Mutating a nanobody against a HipA-like kinase domain

A histidine on a target loop, nestled among the binder's aromatic side chains, marks one end of this site. The rest includes a loop tryptophan and strands bearing both hydrophobic and charged residues. The target is a HipA-like kinase domain-containing protein from Corynebacterium, possibly just one domain of it, and the binder is a nanobody of 116 residues. Every structure and binding outcome here comes from computer prediction, not from measurement.

Target sequence: MSAENIVSLEAHRRQRERIELAIIGEVAWGTGTKPFLGRASDGKMYWCKRLESDHGREAVVNEVAASIIGDRLGARVRPWNIIYVPEGLRNSMVGAGLQRYRLSGTPLFGSETLHSGTLQQDFEVIPHVTDDSNPNQIPKLIAMWVLCNAQEDLQILVDSADDYALWSIDHGLWFDSAPYPWGFSPIDSPTGVPRIPMLREKIPTRSWNKAIDALDRLDKSLCDVLWDALPPEWGISESEANALINYALSRKDTTGDILKRYRDKQGI

Starting nanobody: EVKLVESGGGLVQPGGSLRLSCAASGSTVRLLVMGWYRQTPGKQRDLVADIFSNGDAYYGDSVKGRFTISRDNTKNTVYLQMNSLKPEDTAVYYCYGISSYRRSYWGQGTQVTVSS

In silico complex, binder last:
């Protein structure tokens, strides 16, 4: 089989392995994106966000970009997928009362549910700092927050069934997009650096160094990763996708300085 | 605070039937999905079935056609009718739910034993 046939066969196989929405549930309360709970063709349950939310297309693009950056850092971001809406579910009514909307048929951003997870939001102090795996994770989460300019409503899941492991979720307003368009505030502006919740406990110096090393390895290859992950139906141009990654990369020096400051004051 | 309380487990012969119930109490919080997982010693919890508040249900492959899930939204209760039970169905069955505030809840489990 030639190289062209192998690549063509793999592309065809990837197309057939698309994850499709199977069951539409109801809308969550307390969010502007009005995510709904759904079951997909892979058998997993997701919180699904649509392109046409009140937060604009930026919200779902931010979710993909933040997740890709977090994954590259080795930060714990909930597993995610692009979820396609089959023809039979297009125009389905989702939700009830004031929370209802019709599903347009554009692909969704899906964040896997965490059955044993407890939502923490608006926290003043970073929780569970010294629990098992969290010392290695918290520096990476801080890096992610600064890189992506996470100005508001930090949300995490705490998994009590897995030694209180922290998982980052709900990145739709990151990248200074509150809610749209992307503002891309410079570092030295009033909205250039996000507020970081208080760290009251010390973290080993080696954990800070691991996050700094992961930060240093981030590069423009993320542009292609993001571009390839975005469904064409979202109508995001390649230059828009690149601008989002370049915004995050432009923040590497400041993020590194912040991590080093924590290491020097909070390391052991 | 939502509490999920299971009932209806027990010992039954192969080919028999059991009906599990799980009531959500202590809250007015709406549960978007309710259902059942089961666990045998040393294994991960497996999805048995769940059902959205609109009645749409999903079944694991090993129980499809034998088990029927239903719910009563006015009582915040989910039911699992288990027919044609096999020894392989022996497990602890856990009630499960997700609220509109994206919180997950688990019951304490009820033992189902299928043996001759």
């Amino acid at each position: 089989m030639s190289a062209e046939n192998i690549v063509s066969l793999e592309a065809h196989r990837r197309q057939r392995e698309r994850i499709e929405l199977a069951i539409i549930g109801e809308v969550a309360w307390g969010t502007g994106t009005k995510p709904f709970l759904g079951r997909a063709s892979d058998g997993k349950m997701y919180w699904c966000k649509r392109l046409e939310s009140d937060h604009g297309r930026e919200a779902v693009v931010n979710e993909v970009a933040a997740s890709i950056i977090g994954d590259r850092l080795g930060a714990r971001v909930r597993p995610w997928n692009i979820i396609y809406v089959p023809e039979g579910l297009r125009n389905s009514m989702v939700g009830a009362g004031l929370q209802r909307y019709r599903l347009s048929g554009t692909p969704l951003f899906g964040s896997e549910t965490l059955h044993s997870g407890t939502l923490q939001q608006d926290f003043e102090v970073i929780p569970h700092v010294t629990d098992d795996s969290n010392p290695n994770q918290i520096p990476k989460l801080i890096a992610m927050w600064v890189l992506c300019n996470a100005q508001e409503d930090l949300q995490i899941l705490v998994d009590s069934a897995d030694d209180y492991a922290l998982w980052s979720i709900d990145h739709g307003l990151w990248f200074d997009s509150a809610p749209y368009p992307w503002g891309f505030s410079p570092i030295d502006s009033p909205t250039g650096v996000p507020r970081i919740p208080m760290l009251r406990e010390k973290i080993p110096t080696r954990s800070w160094n691991k996050a700094i090393d992961a930060l240093d390895r981030l590069d423009k290859s993320l542009c292609d990763v993001l571009w390839d992950a975005l469904p064409p139906e979202w109508g995001i141009s390649e230059s828009e996708a690149n601008a989002l990654i370049n915004y995050a990369l432009s923040r590497k020096d400041t993020t590194g300085d912040i991590l080093k400051r924590y290491r020097d004051k909070q390391g052991i | 605070e939502v509490k999920l309380v299971e009932s209806g487990g027990g010992l039954v012969q192969p080919g028999g039937s059991l009906r599990l119930s799980c009531a959500a109490s202590g809250s007015t919080v709406r549960l978007l999905v309710m259902g059942w997982y089961r666990q045998t010693p040393g294994k991960q919890r497996d999805l048995v079935a769940d059902i959205f508040s609109n009645g749409d249900a999903y079944y694991g492959d090993s129980v499809k056609g034998r088990f029927t899930i239903s719910r009563d939204n006015t009582k915040n209760t989910v039911y699992l009718q288990m027919n044609s039970l096999k020894p392989e169905d022996t497990a602890v069955y856990y009630c499960y739910g997700i609220s509109s505030y994206r919180r997950s809840y688990w019951g304490q489990g009820t033992q189902v034993t299928v043996s001759s």

Numbering runs sequentially along each chain and follows no antibody scheme. Each variant mutates the template, meaning the best design so far, and is compared with it.

Variant 1. The binder's Ser104, in CDR3, lies against the target's His115 and hydrogen-bonds to its backbone. Is the Ser104 to Arg variant predicted to be better, worse or tied? Prediction: Much worse. No reliable bound arrangement emerges, so new contacts cannot be described. A long, charged side chain probably fits poorly this close to the target's loop.

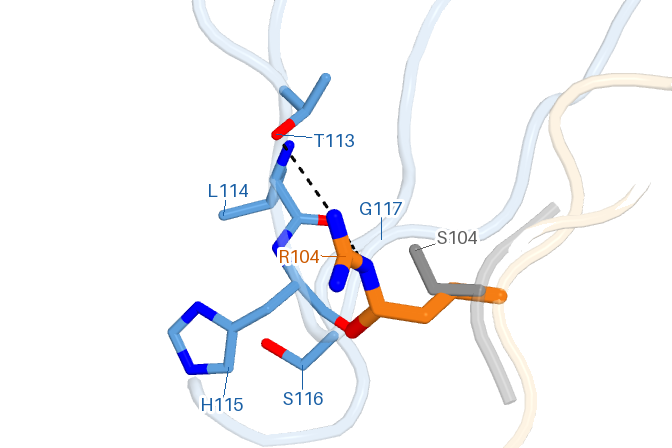
Ser104 to Arg near target Leu114, His115 and Ser116, with the old side chain gray, the new one orange and target residues blue. The close-ups each come from a single predicted structure, whose polar contacts are dashed; the description keeps to bonds found in a majority of the models.

Variant 2. Ser99, in CDR3, only grazes the target's Trp47. Is the Ser99 to Asp variant predicted to bind more strongly? Prediction: Yes, it appears to bind more strongly. Asp99 makes no lasting contact with the target, so contacts do not explain the gain. It joins the template.

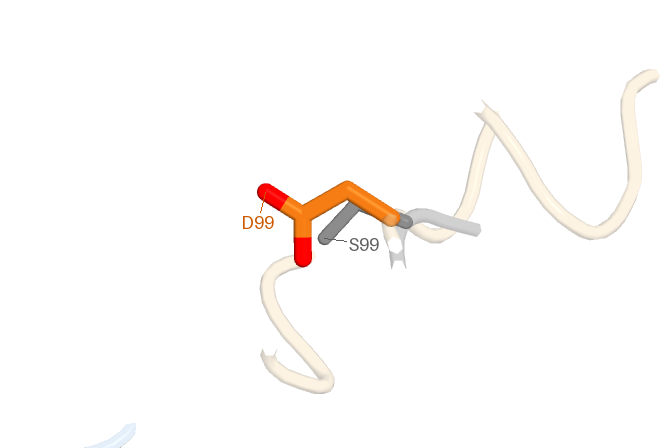
Ser99 to Asp, with no target residue near enough to be drawn.

Variant 3. Arg102, in CDR3, rests against the target's Ala28 and Trp47, hydrogen-bonds to Gln155 and forms a salt bridge with Asp170. Is tighter or looser binding expected after Arg102 to Asn? Prediction: Looser. Asn102 touches and hydrogen-bonds to Trp47 but loses the other partners, and the binder's Ile98 slips off Trp47. A short, neutral amide likely cannot replace arginine's reach and charge.

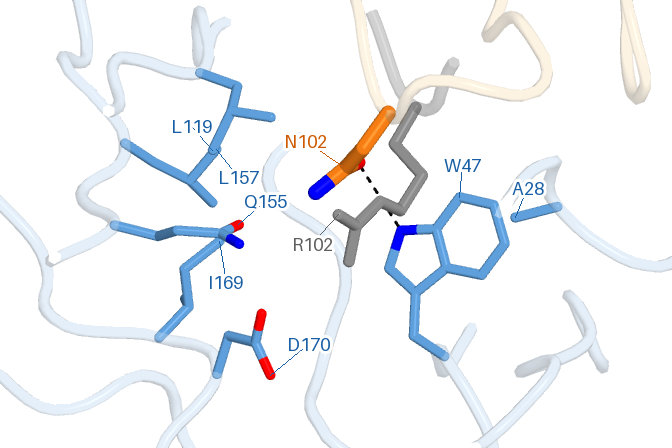
Arg102 to Asn, with target Ala28, Trp47, Gln155 and Asp170.

Variant 4. Phe52, in CDR2, covers the target's Ile23, Gly25, Leu37 and Gly38. True or false: the Phe52 to Met variant is predicted to bind less tightly than the template. Prediction: True. Met52 touches only Gly25 and Met45, and the binder's Arg102 loses its hydrogen bond to Gln155. Glycines leave a strand's backbone exposed, and a flat ring probably covers that surface better than a flexible chain does.

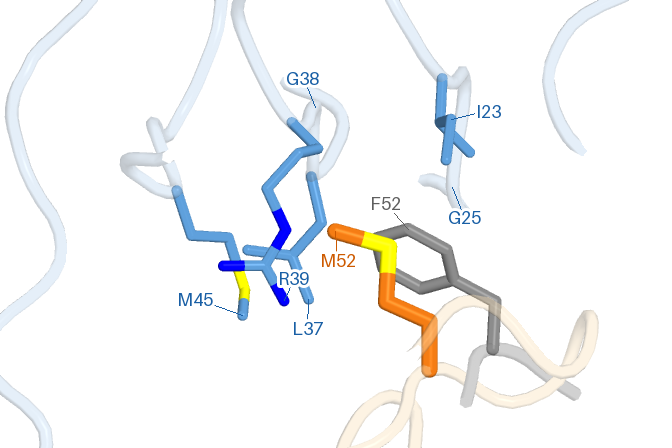
Phe52 to Met, with target Ile23, Gly25, Leu37 and Met45.

Variant 5. Tyr96, at the base of CDR3, just brushes the target's Arg39 and Met45 in this template. Which tag fits the predicted result of Tyr96 to Gln: better, worse or tie? Prediction: Worse. Gln96 makes only glancing contact with His115. Elsewhere the binder's Ile98 leaves Leu37, and its Arg102 lets go of Gln155 and Asp170. The cost may be indirect, with glutamine unsettling the way CDR3 sits.

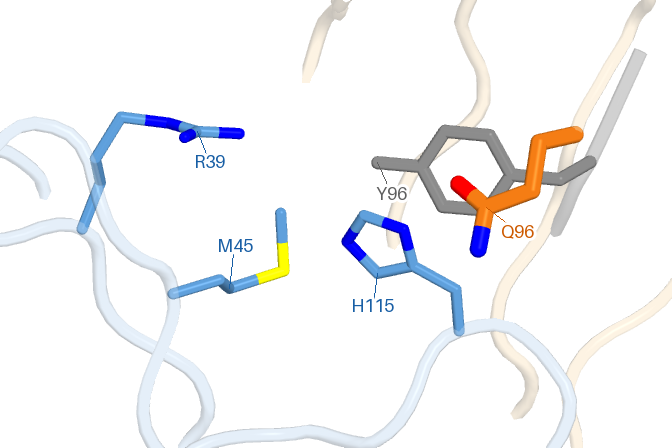
Tyr96 to Gln, with target Arg39, Met45 and His115.

Variant 6. Ser100, in CDR3, lies against the target's Trp29, and their backbones share a hydrogen bond. Arg102 contacts Ala28, Trp47, Gln155 and Asp170. Does combining Ser100 to Thr with Arg102 to Thr strengthen predicted binding? Prediction: No, it appears far weaker. The complex cannot be modelled with confidence. Losing the arginine is a plausible cause, given variant 3, but the effects of the two mutations cannot be separated.

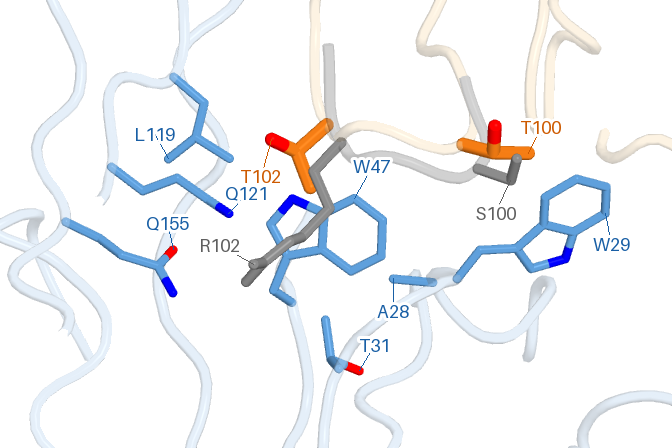
Ser100 to Thr and Arg102 to Thr, with target Ala28, Trp29, Trp47 and Gln155.

Variant 7. Phe52 lies over the target's Ile23, Gly25, Leu37 and Gly38. Is modelled binding tighter or looser after Phe52 to Tyr, which adds a hydroxyl? Prediction: Looser. Tyr52 keeps all but Gly38 and hydrogen-bonds to the backbone of Arg39, while the binder's Asp56 loses touch with Ile23. Accommodating a polar tip on this hydrophobic patch may cost more than the new bond repays.

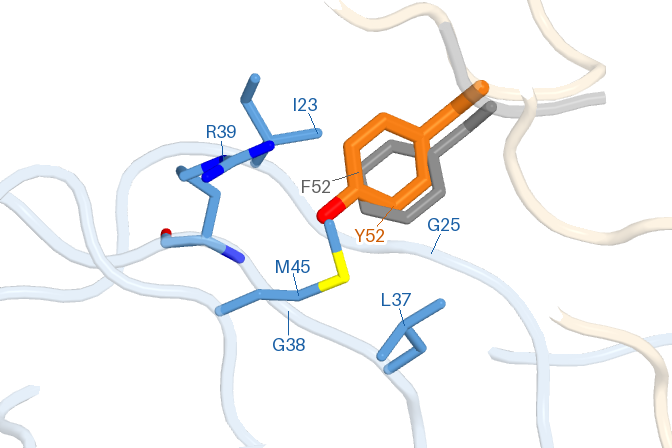
Phe52 to Tyr, with target Ile23, Gly25, Leu37 and Arg39.

Variant 8. Asp50, in CDR2, forms a salt bridge with the target's Arg39. True or false: Asp50 to Glu loosens predicted binding. Prediction: True, and by a wide margin. No trustworthy binding position is found. Since the charge is unchanged, length is the likely problem: an extra methylene may misplace the carboxylate or crowd the interface.

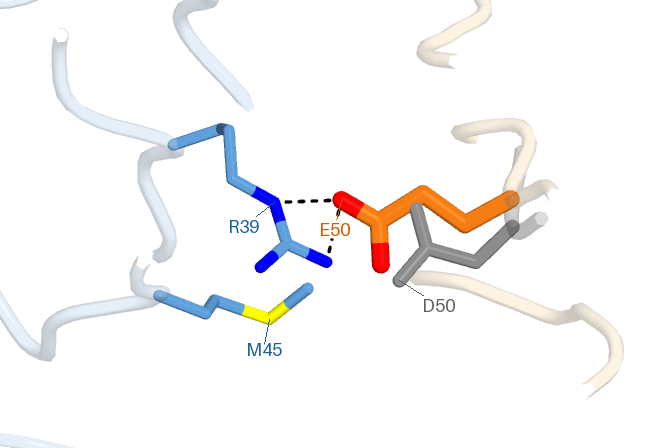
Asp50 to Glu, with target Arg39 and Met45.

Variant 9. Asp56, in CDR2, touches the target's Ile23. Is the predicted verdict on Asp56 to Lys better, worse or a tie? Prediction: Much better. Lys56 still touches Ile23, and its surroundings change. The binder's Asn54 gains a hydrogen bond to the backbone of Ile24 and a backbone hydrogen bond with Glu26, and its Leu32 reaches Leu37, although Phe52 leaves Gly38. Lysine's long hydrocarbon stem may suit isoleucine better than a carboxylate does, letting CDR2 settle along the strand. Lys56 joins Asp99 in the template.

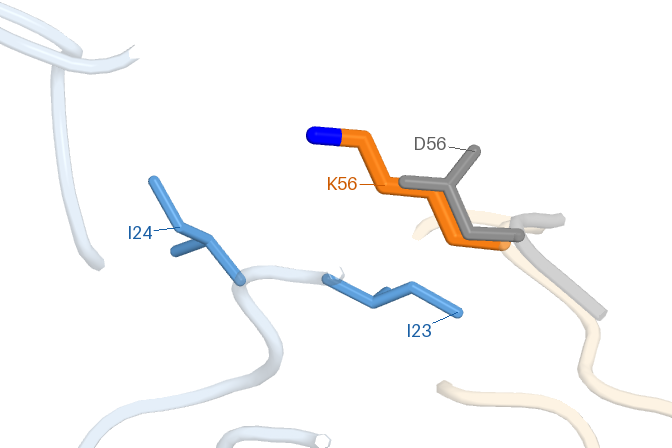
Asp56 to Lys, with target Ile23 and Ile24.

Variant 10. Leu32, in CDR1, fits against the target's Glu26, Leu37 and Trp47. Is the Leu32 to Phe variant expected to bind more strongly? Prediction: No, it appears to bind more weakly. Phe32 keeps Glu26 but trades Leu37 and Trp47 for Val27. The binder's Phe52 regains Gly38, but Asn54 separates from Glu26 and Tyr58 from Ile23. The ring seems too bulky for leucine's niche and may nudge CDR2 aside.

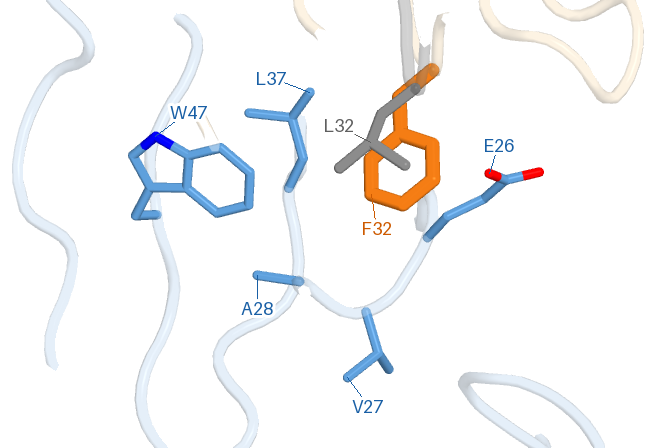
Leu32 to Phe, with target Glu26, Val27, Leu37 and Trp47.

Variant 11. Thr28, in CDR1, has no stable target contact, while Ser100 meets the target's Trp29 through close contact and a backbone hydrogen bond. Is predicted binding tighter or looser after Thr28 to Asn plus Ser100 to Pro? Prediction: Neither, really. Asn28 stays clear of the target, Pro100 preserves both interactions, and the binder's Arg30 now touches Trp29 too. Proline has no backbone NH, so the bond presumably uses its carbonyl. The template is unchanged.

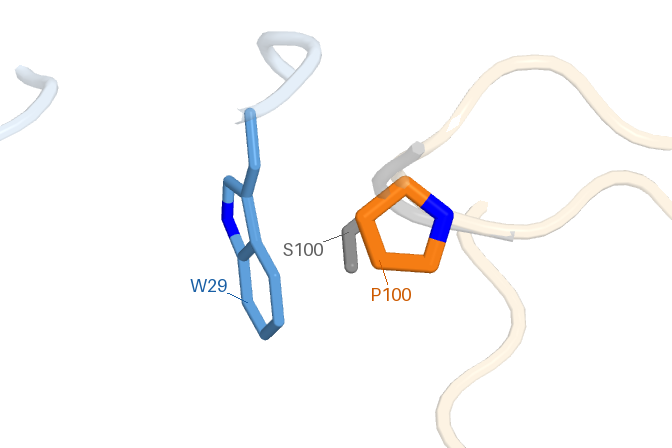
Ser100 to Pro, with target Trp29.

Variant 12. In the template carrying Lys56, Phe52 contacts the target's Ile23, Gly25, Leu37 and Met45. True or false: Phe52 to Met is predicted to weaken binding in this setting. Prediction: True, it weakens it. Met52 keeps all but Met45, and the binder's Asn54 loses its hold on Glu26, including the backbone hydrogen bond. Hydrophobic character alone seems insufficient, and the ring's shape may help position CDR2.

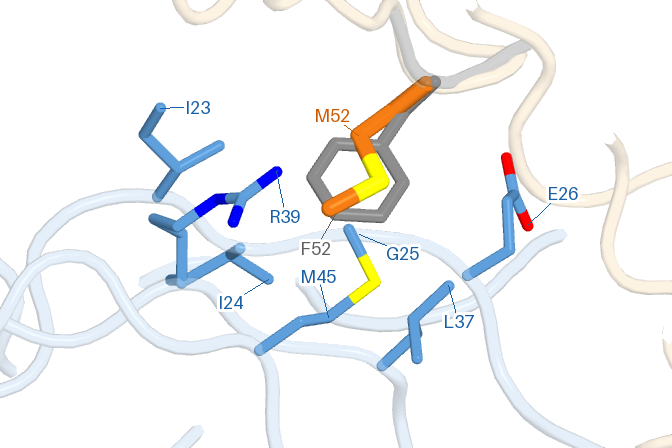
Phe52 to Met, with target Ile23, Gly25, Glu26, Leu37 and Met45.

Variant 13. Phe52 spans the same patch of the target, from Ile23 and Gly25 to Leu37 and Met45. How should Phe52 to Val be tagged in the predictions: better, worse or tie? Prediction: Much worse. Val52 reaches only Gly25, and the binder's Asn54 again parts from Glu26. Valine is probably too short, leaving most of the hydrophobic surface uncovered.

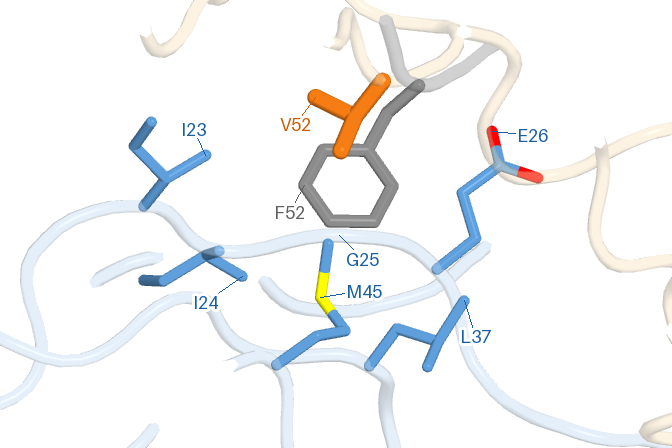
Phe52 to Val, with target Ile23, Gly25, Leu37 and Met45.

Variant 14. Ser104 now hydrogen-bonds to the backbones of the target's Leu114 and His115, and lies against His115. Is Ser104 to Arg predicted to strengthen binding in this template? Prediction: No, binding appears far weaker. Arg104 touches Leu114 and His115 and hydrogen-bonds to the backbones of Leu114 and Gly117. However, the binder's Ile98 loses Thr113 and its Asn54 loses Glu26. Making room for arginine may shift the whole nanobody, outweighing the local contacts.

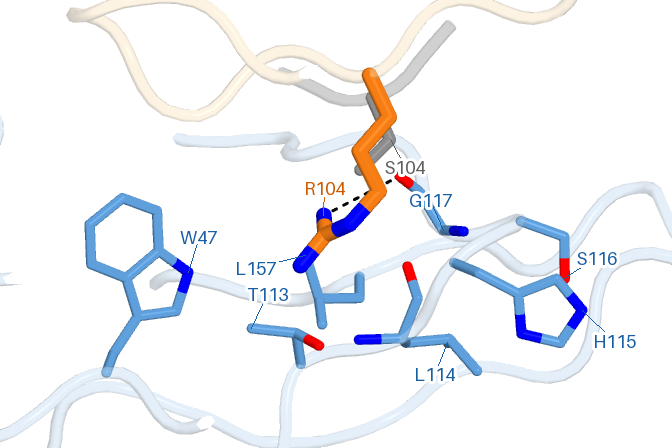
Ser104 to Arg, with target Thr113, Leu114, His115 and Gly117.

Variant 15. Tyr96 now rests on the target's His115, and Ser100 lies against Trp29, backbone bonded to backbone. Should tighter or looser binding be expected from Tyr96 to Thr plus Ser100 to Ile? Prediction: Tighter. Thr96 still touches His115, while Ile100 keeps both Trp29 interactions and adds Ala28. The binder's Trp106 loses its hydrogen bond to the backbone of His115, and Asn54 sits less closely against Glu26. Added hydrophobic contact from isoleucine may help, but neither mutation is tested alone. Both enter the template.

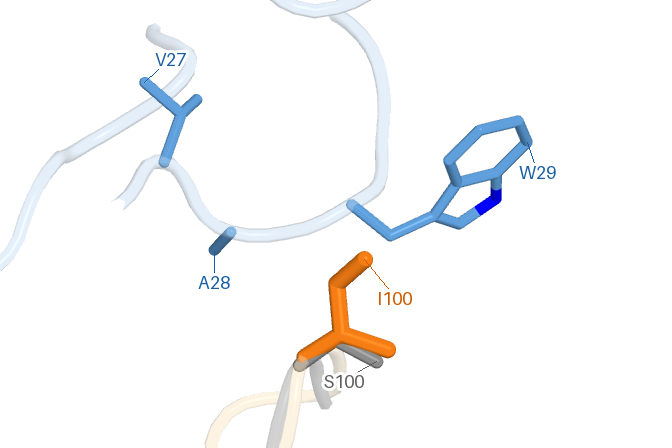
Ser100 to Ile, with target Val27, Ala28 and Trp29.

Variant 16. Arg102 lies along the target's Ala28 and Trp47 and pairs with Asp170. True or false: the Arg102 to Gly variant is predicted to bind less tightly than the template. Prediction: True. Gly102 scarcely reaches Trp47, and the binder's Ser104 no longer nestles against His115. Removing the side chain eliminates the salt bridge and may also make CDR3 floppier.

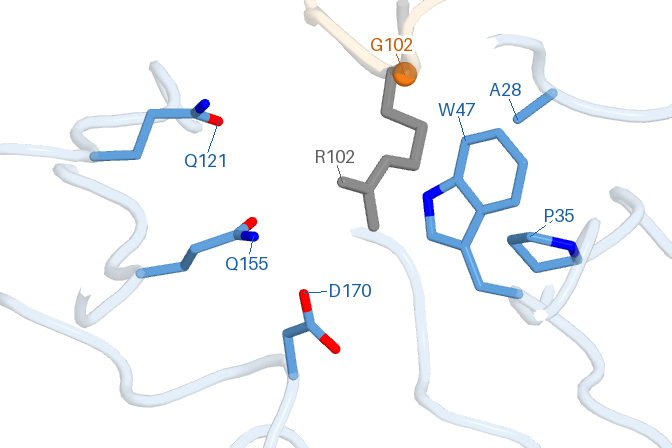
Arg102 to Gly, with target Ala28, Trp47 and Asp170.

The best design overall is variant 15, which carries Asp56 to Lys, Tyr96 to Thr, Ser99 to Asp and Ser100 to Ile. It is predicted to bind far better than the starting nanobody, with a confidently modelled interface.

Final nanobody: EVKLVESGGGLVQPGGSLRLSCAASGSTVRLLVMGWYRQTPGKQRDLVADIFSNGKAYYGDSVKGRFTISRDNTKNTVYLQMNSLKPEDTAVYYCTGIDIYRRSYWGQGTQVTVSS

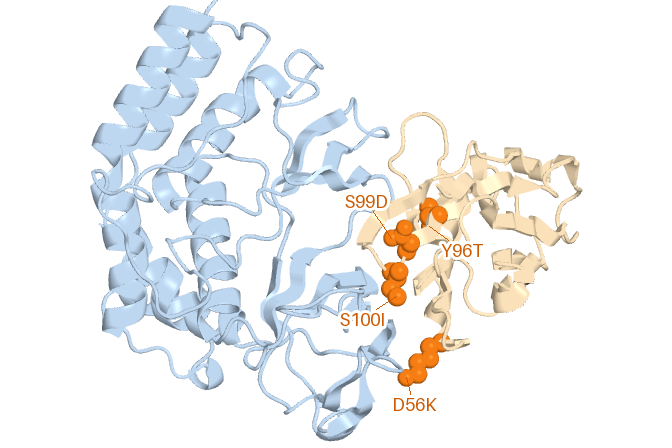
The final complex, with the target pale blue, the binder pale orange and side chains that differ from the start as orange spheres.

Along the target's strands, the predictions favor phenylalanine at binder position 52 over the patch formed by Ile23, Gly25, Leu37 and Met45. They favor leucine at 32 beside Leu37, a short aspartate at 50 for Arg39, and lysine over aspartate at 56 beside Ile23. The binder's Arg30, Ser53 and Asn54 supply polar partners for Glu26, although none is tested by mutation.

In CDR3, they favor arginine at 102, lying along the target's Trp47 and reaching Asp170, and a small serine at 104 against the His115 loop. Position 100 keeps its backbone bond to Trp29 as serine, proline or isoleucine, with isoleucine favored in company with Thr96. Aspartate at 99 helps for reasons the contacts do not reveal.

The changes to avoid, by these predictions, are added bulk or length at binder positions 32, 50 and 104, a smaller, flexible or hydroxyl-bearing side chain at 52, glutamine at 96, and a short, uncharged residue at 102.